Designing a minibinder against a bacterial PD(D/E)XK endonuclease domain

A tyrosine on a target loop stood out at this site, with four binder side chains gathered around it. The target was a bacterial PD(D/E)XK endonuclease domain-containing protein, and the starting design was an 88-residue minibinder.

Target sequence: MEKIKREMLGIASEFAVASELGRRNIYAQPTFGHQKRTDLLIFNDTGNLLRVEAKGKQGTQWPNCKGISDRNSILVLVDFKAKEDIERPDFYILTLDDWLEFLQSVLQRFPNKGIEIDSDNCPVWTKQVKNGKPYMGCGITVKDVAHHKEKWDKIQALLK

Starting binder sequence: MSFEKFLDSLFDAEITAQEAIEKLKKFAAKNNGEVSSSGKVVLTKEQMKEVAKKLKKDDSDFAFEFENFLAFDGLEGADEFEKLLDEN

Modelled complex:
């Protein structure tokens, strides 16, 4: 498959997730504009919002992931690498607890980088500073999240 | 192993840009004998040129993130490196 342009990768990821949710009878409303870590909105049966961020890759990593801020948020990682145009991408579904567990592995891998977890559960690299601002977020590989593959039931559970 | 081959191996590995930069730092410390007191990557001028050359030709998400993470004060001589990125 030809390389997806960077600006189209986000769109492809968001609609791929919405399609998978639709196939499972879950209506997900895409957001317009700049919504903080929210690409799709889902209403649960009690009228509460479940917020979904979709992050796509076609290379070796999902770059600059900022994570999941609260229990009403989900991160879906979408992998287009080595997929033909007739193939579905791979999907990895993370809840807040999954994100927090991943962050512990990041702290263990980078013990000397001064990584702090902010109030939105984003890793902050306090020793990587540009113009007075630290680098925020981290990369994720398939190895990091392989056990979350196709775990759509996590979303259904949060909607109950 | 040559620096060019080492750099290619980082870009082909199934690792994050952050992991790759840690490996680059270790390579530089071992082979160049210089260590920044602030924990930055210390490269020779020729190594900086090779990194800049690699980044200018590679439009992958990994290369983008590798360059981005270096820009957050990850490299000694960042001003010189930015000039190399703007060349060619």
């Amino acid at each position: 498959m030809e390389k997806i342009k960077r600006e189209m990768l986000g769109i492809a990821s968001e609609f791929a997730v919405a399609s998978e949710l639709g196939r499972r009878n879950i209506y997900a409303q895409p957001t317009f504009g700049h919504q903080k870590r929210t690409d799709l909105l889902i209403f649960n049966d009690t009228g509460n919002l479940l917020r979904v961020e979709a992050k796509g890759k076609q290379g070796t990593q999902w770059p600059n992931c900022k994570g999941i801020s609260d229990r009403n948020s989900i991160l879906v990682l979408v992998d287009f690498k080595a997929k033909e145009d007739i193939e579905r991408p791979d999907f990895y579904i993370l809840t807040l607890d999954d994100w927090l567990e991943f962050l512990q592995s990041v702290l263990q891998r980078f013990p000397n980088k001064g990584i702090e977890i902010d109030s939105d559960n984003c890793p902050v690299w306090t020793k990587q500073v540009k113009n007075g601002k630290p680098y925020m977020g981290c990369g994720i590989t398939v190895k990091d999240v392989a056990h979350h593959k196709e775990k759509w039931d996590k979303i259904q559970a949060l909607l109950k | 192993m040559s620096f060019e081959k080492f750099l290619d191996s980082l870009f082909d590995a199934e690792i994050t840009a952050q992991e790759a930069i840690e490996k680059l730092k270790k390579f530089a410390a071992k082979n160049n004998g210089e260590v920044s007191s602030s924990g930055k990557v210390v490269l020779t001028k020729e190594q900086m040129k090779e990194v800049a050359k690699k980044l200018k030709k590679d439009d992958s998400d990994f290369a983008f993130e590798f360059e981005n993470f270096l820009a957050f004060d990850g490299l000694e001589g960042a001003d010189e490196f930015e000039k190399l990125l703007d060349e060619n």

That tyrosine was the target's Tyr135, contacted by the binder's Gln18, Glu65, Phe69 and Phe72. Each trial mutated the running best, initially the starting design. All structures and binding effects here were computed, so they are plausible estimates and not measurements.

1. Introduced together, Gln18 to Phe, Glu22 to Met and Phe62 to Asn produced a predicted loss in binding. In the binder's second helix, Gln18 had hydrogen-bonded to the target's Tyr135 and Gly139, and Glu22 had formed a salt bridge with its Lys113. Neither nonpolar replacement could do the same. Phe62, in the fourth helix, had rested against the target's Gln61. The variant had no reliable placement, and the three effects could not be separated.

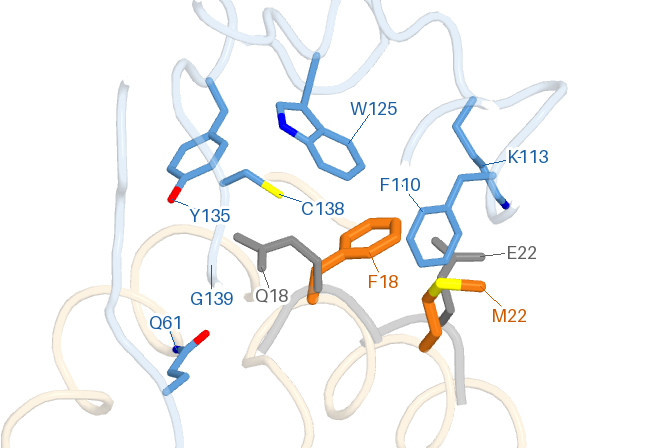
Gln18 to Phe and Glu22 to Met near the target's Phe110, Lys113, Trp125 and Tyr135, with old side chains gray, new ones orange and target residues blue. Dashes in these pictures mark polar contacts in a single prediction; a bond that most other predictions lack is treated as absent in the text.

2. What Ala17 to Ser, Glu19 to Val and Phe69 to Thr produced was much weaker predicted binding. Ala17 had bonded through its backbone to the target's Gln61, Glu19 had paired with its Arg109, and Phe69 had touched its Trp125, Gln128 and Tyr135. No dependable complex emerged. Losing a charge pair may have mattered, as may placing two beta-branched residues in helices, which they suit poorly.

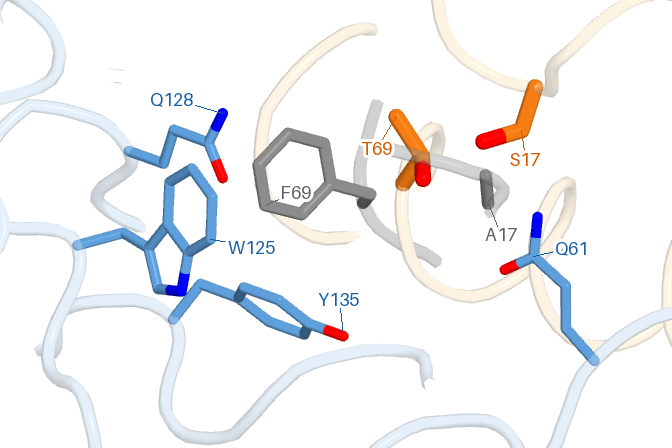
Phe69 to Thr and Ala17 to Ser, with the target's Gln61, Trp125, Gln128 and Tyr135.

3. Per the model, Thr16 to Asp, Phe69 to Leu and Phe72 to Glu probably lowered affinity. Both Thr16 and Phe72 lay in binder loops, the former against the target's Gly139 and Ile140, the latter against its Gln128, Val129, Lys130, Pro134 and Tyr135. Acids might have been costly beside these partly nonpolar surfaces, but the binding mode was uncertain and no mutation could be singled out.

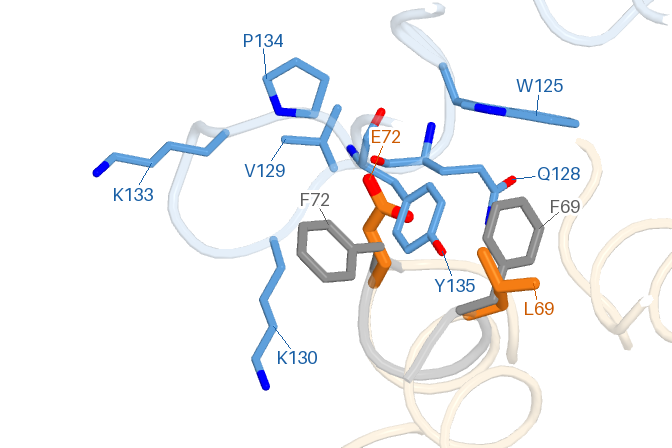
Phe72 to Glu and Phe69 to Leu, overlaid on the earlier pose beside the target's Trp125, Val129, Pro134 and Tyr135.

4. Here is what Thr16 to Asp, Glu65 to Ile and Phe72 to Glu did to this binder: they sharply lowered its predicted affinity. Glu65, in the fourth helix, had lain against the target's Pro63 and Asn64 and hydrogen-bonded to its Tyr135, a bond that an isoleucine side chain cannot make. The model again found no convincing arrangement. The two acids shared with trial 3 were suspects, though neither was tested alone.

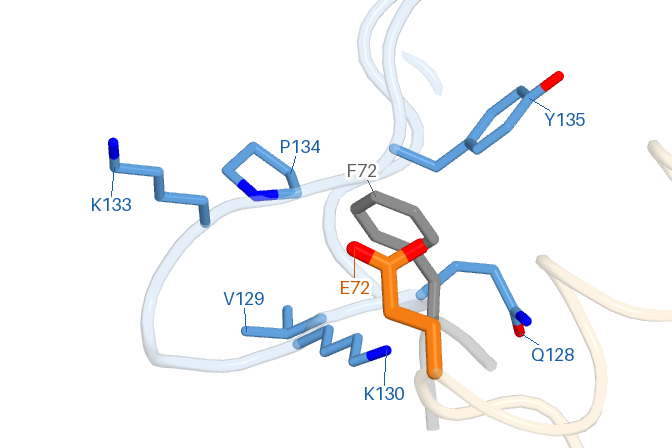
Phe72 to Glu, overlaid on the earlier pose beside the target's Gln128, Val129, Lys130, Pro134 and Tyr135.

5. The model said Phe72 to Tyr strengthened the interface. Tyrosine touched the same five target residues and kept the backbone-to-backbone hydrogen bond with the target's Val129. Its hydroxyl may have suited the polar edge of this site, but no new contact explained the gain. This variant became the running best.

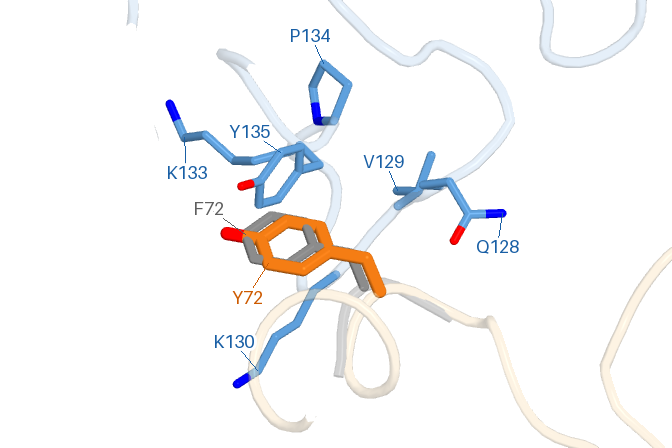
Phe72 to Tyr among the target's Gln128, Val129, Lys130, Pro134 and Tyr135.

6. Introduced into the running best, Glu14 to Asp, Glu22 to Ser and Phe62 to Trp produced a large predicted loss in binding. Glu14 had reached from a binder loop to touch the target's Thr60 and pair with its Lys81. Aspartate kept the charge but shortened the reach, serine gave up the charge facing the target's Lys113, and tryptophan added bulk where Phe62 had met its Gln61. Without a trustworthy pose, each remained only a possible cause.

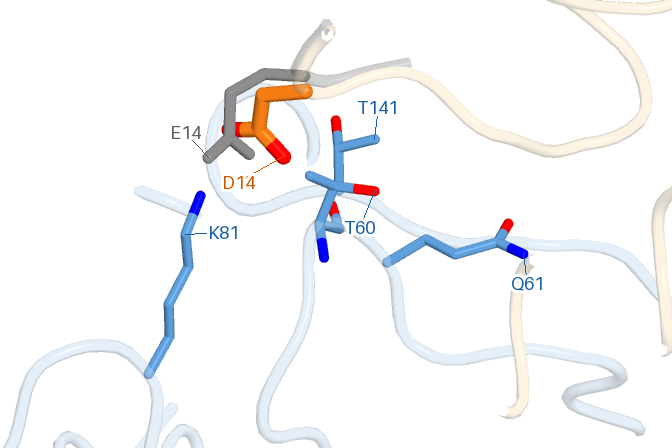
Glu14 to Asp, overlaid on the earlier pose near the target's Thr60, Gln61 and Lys81.

7. What Glu19 to Lys, Asp59 to Ala and Phe69 to Ile produced was far weaker modelled binding. Lysine put a positive charge where Glu19 had paired with the target's Arg109, and alanine removed the loop acid that had paired with its Lys3. Isoleucine replaced the ring beside the target's Trp125 and Tyr135. Poorer charge matching was a plausible explanation, although the binder could not be placed with confidence.

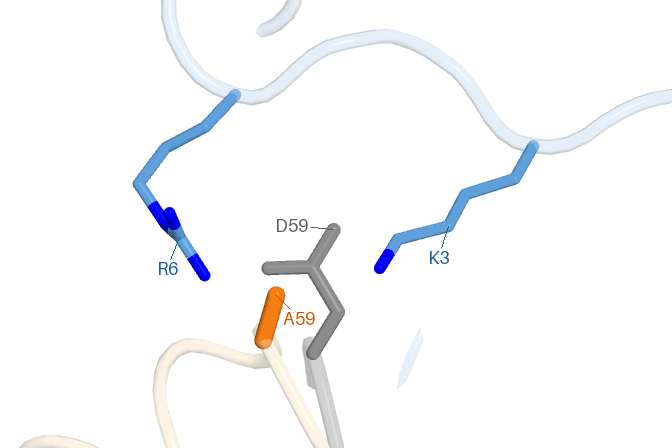
Asp59 to Ala, overlaid on the earlier pose beside the target's Lys3 and Arg6.

8. Per the model, Ala71 to Glu probably lowered affinity. Ala71, at the end of the fourth helix, had touched the target's Lys130, and glutamate added a salt bridge to that contact. The binder's Asp73 also gained one with the target's Lys113, while its Glu65 stopped packing against the target's Tyr135. The contacts left the loss unexplained, though exposed salt bridges often contribute little because water already stabilizes both charges.

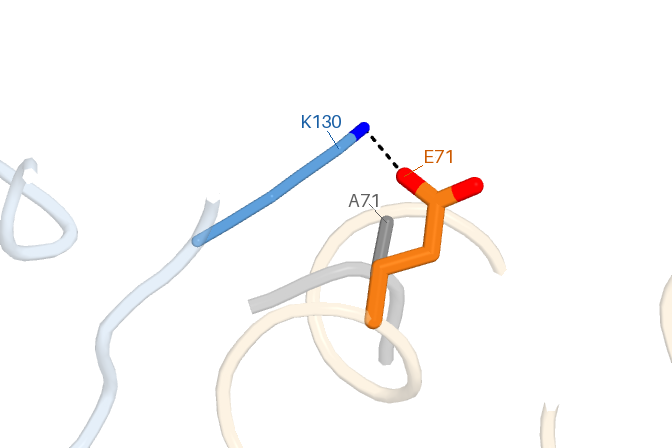
Ala71 to Glu beside the target's Lys130.

9. Together, Ala13 to Gln, Ile15 to Val and Ser60 to Ala greatly reduced predicted affinity. All three lay in binder loops and had only grazed the target: Ala13 at Thr60, Ile15 at Thr60, Gln61 and Thr141, and Ser60 at Lys3 and Arg6. Afterwards only Val15 still brushed it. The binder shifted, its Glu14 left the target's Thr60, and its Asp59 lost a backbone bond to the target's Lys3. These peripheral residues may have helped position their neighbors.

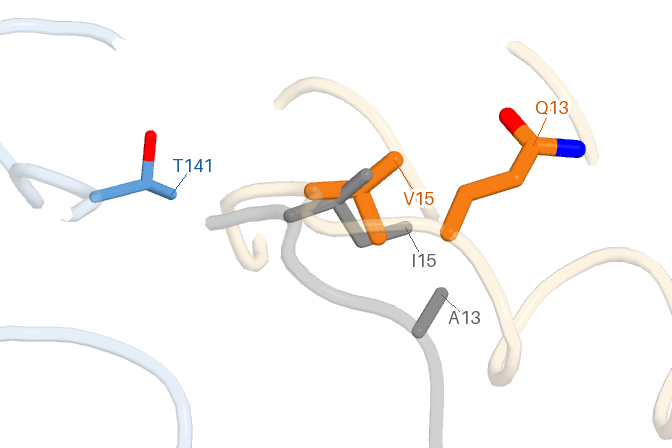
Ile15 to Val and Ala13 to Gln, with the target's Thr141.

10. The model said Ala13 to Asp, Gln18 to Tyr and Ser60 to Ile greatly weakened the interface. Gln18 had fitted against the target's Phe110 and Trp125, where a rigid ring might have been too bulky. The other mutations brought charge and bulk to two loop positions at the rim. No credible pose remained to distinguish these possibilities.

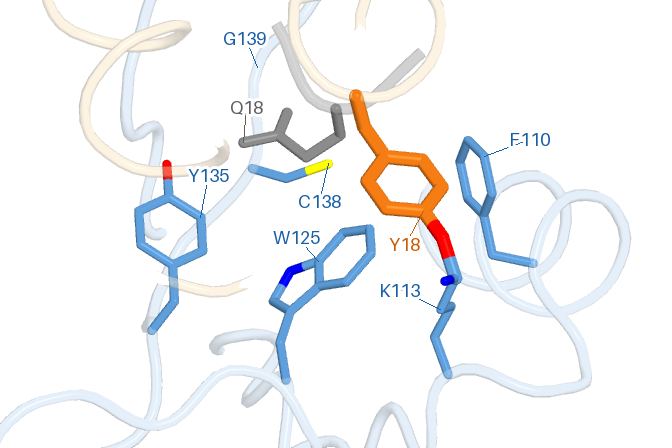
Gln18 to Tyr near the target's Phe110, Trp125, Tyr135 and Gly139.

11. Introduced into the running best, Tyr72 to Arg produced a predicted loss in binding. Arginine kept the backbone bond to the target's Val129 and most of the packing, but no longer touched its Pro134. Aromatic rings pack well against proline, which may explain the preference. A new salt bridge between the binder's Glu82 and the target's Lys130 evidently did not compensate.

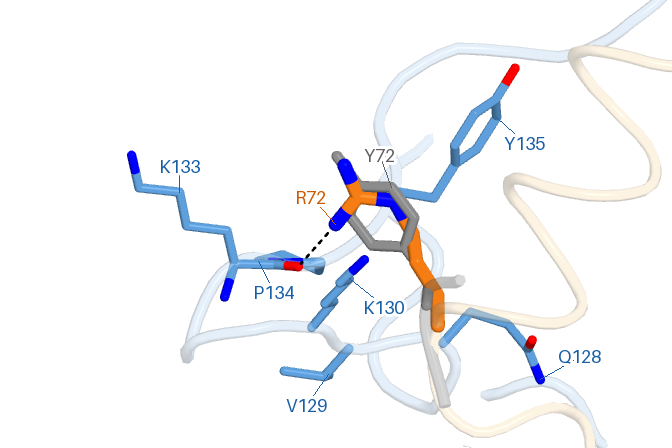
Tyr72 to Arg beside the target's Val129, Lys130, Pro134 and Tyr135.

12. What Ala17 to Asp, Val41 to Ile and Phe69 to Leu produced was tighter predicted binding. Asp17 kept the backbone bond to the target's Gln61 and added a second hydrogen bond and packing there. Ile41, like the loop valine before it, made no lasting target contact. Leu69 retained only the target's Tyr135, while the binder's Gln18 switched its hydrogen bond from the target's Gly139 to Gln128. An unfavorable approach between the binder's Lys25 and the target's Lys113 also disappeared. This trial could not apportion credit, and all three mutations joined Tyr72 in the running best.

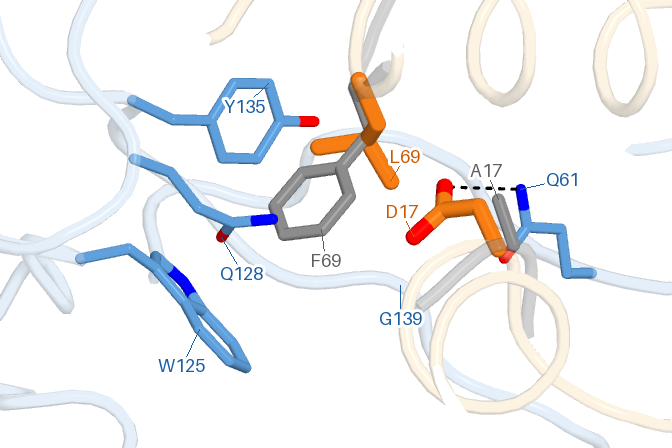
Phe69 to Leu and Ala17 to Asp, with the target's Gln61, Trp125, Gln128 and Tyr135.

13. Per the model, Tyr72 to Asp probably lowered affinity a great deal. Aspartate formed a salt bridge with the target's Lys130 but lost the other four packing partners and the backbone bond to its Val129. The binder's Glu65 also lost its hydrogen bond to the target's Tyr135. A short acid apparently could not replace a ring that spanned this loop.

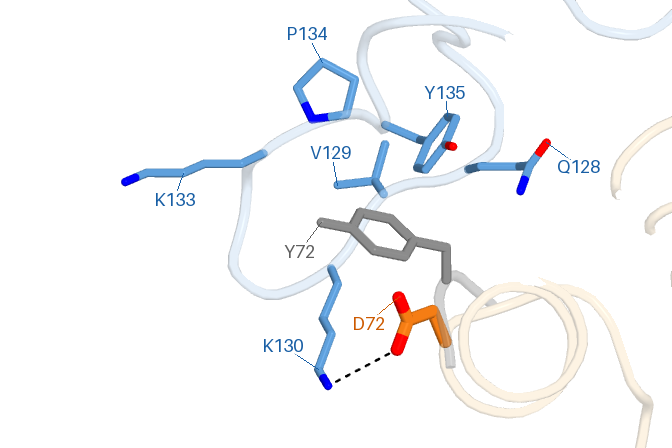
Tyr72 to Asp beside the target's Val129, Lys130, Pro134 and Tyr135.

14. Here is what Gln18 to Arg, Asp59 to Gly and Phe62 to Gly did: they steeply lowered predicted affinity. Arginine brought a long, positive side chain to the position between the target's Phe110 and Trp125. The glycines removed the side chains that had met its Lys3 and Gln61, and may have loosened the binder's backbone. The complex was too uncertain to assign a cause.

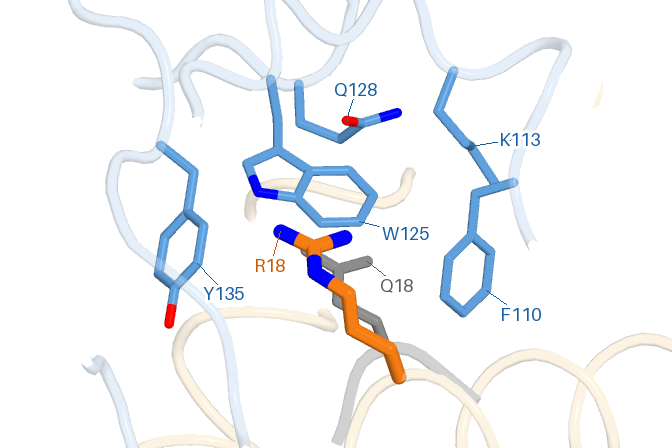
Gln18 to Arg near the target's Phe110, Lys113, Trp125 and Gln128.

15. The model said Asp17 to Ser weakened the interface. Serine kept both hydrogen bonds to the target's Gln61 but lost the packing against it, and the binder's Lys25 again approached the target's Lys113. Hydrogen bonding alone therefore seemed insufficient, and aspartate's size or charge probably helped. Asp17 was retained.

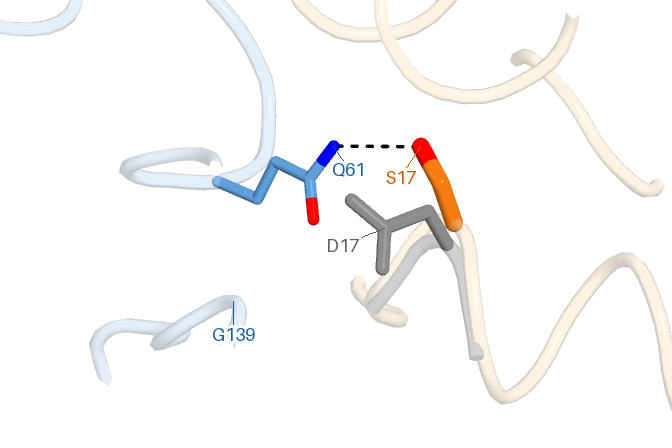
Asp17 to Ser, with the target's Gln61 and Gly139.

The best design overall came from trial 12 and carried Ala17 to Asp, Val41 to Ile, Phe69 to Leu and Phe72 to Tyr. Its interface was modelled with confidence, and its predicted binding was far better than at the start.

Final binder sequence: MSFEKFLDSLFDAEITDQEAIEKLKKFAAKNNGEVSSSGKIVLTKEQMKEVAKKLKKDDSDFAFEFENLLAYDGLEGADEFEKLLDEN

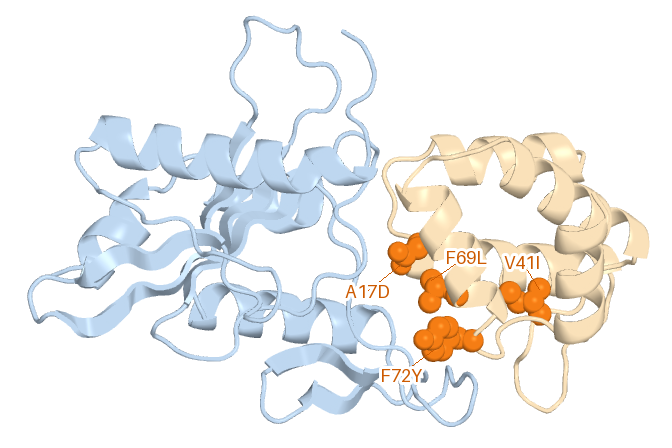
The whole final complex, with the target pale blue, the binder pale orange and side chains that differ from the start as orange spheres.

The predictions most clearly favored an aromatic ring at binder position 72, preferably tyrosine, spread across the target's Gln128, Val129, Lys130, Pro134 and Tyr135. They also favored aspartate over serine at position 17, facing the target's Gln61, and accepted leucine at 69.

Other preferences were less certain, because they rested on contacts and combined mutations. The best design kept Gln18 against the target's Phe110 and Trp125, Glu65 bonded to its Tyr135, Thr16 on its Ile140 and Phe62 on its Gln61. The binder's Glu14, Glu19, Glu22, Asp59 and Asp61 paired with the target's Lys81, Arg109, Lys113, Lys3 and Arg6, respectively.

The predictions argued against a charged residue at 72 and against glutamate in place of Ala71, even when these created salt bridges. More tentatively, they discouraged bulky side chains at 18, removing the paired acids, and altering the rim loops at 13, 15 and 60.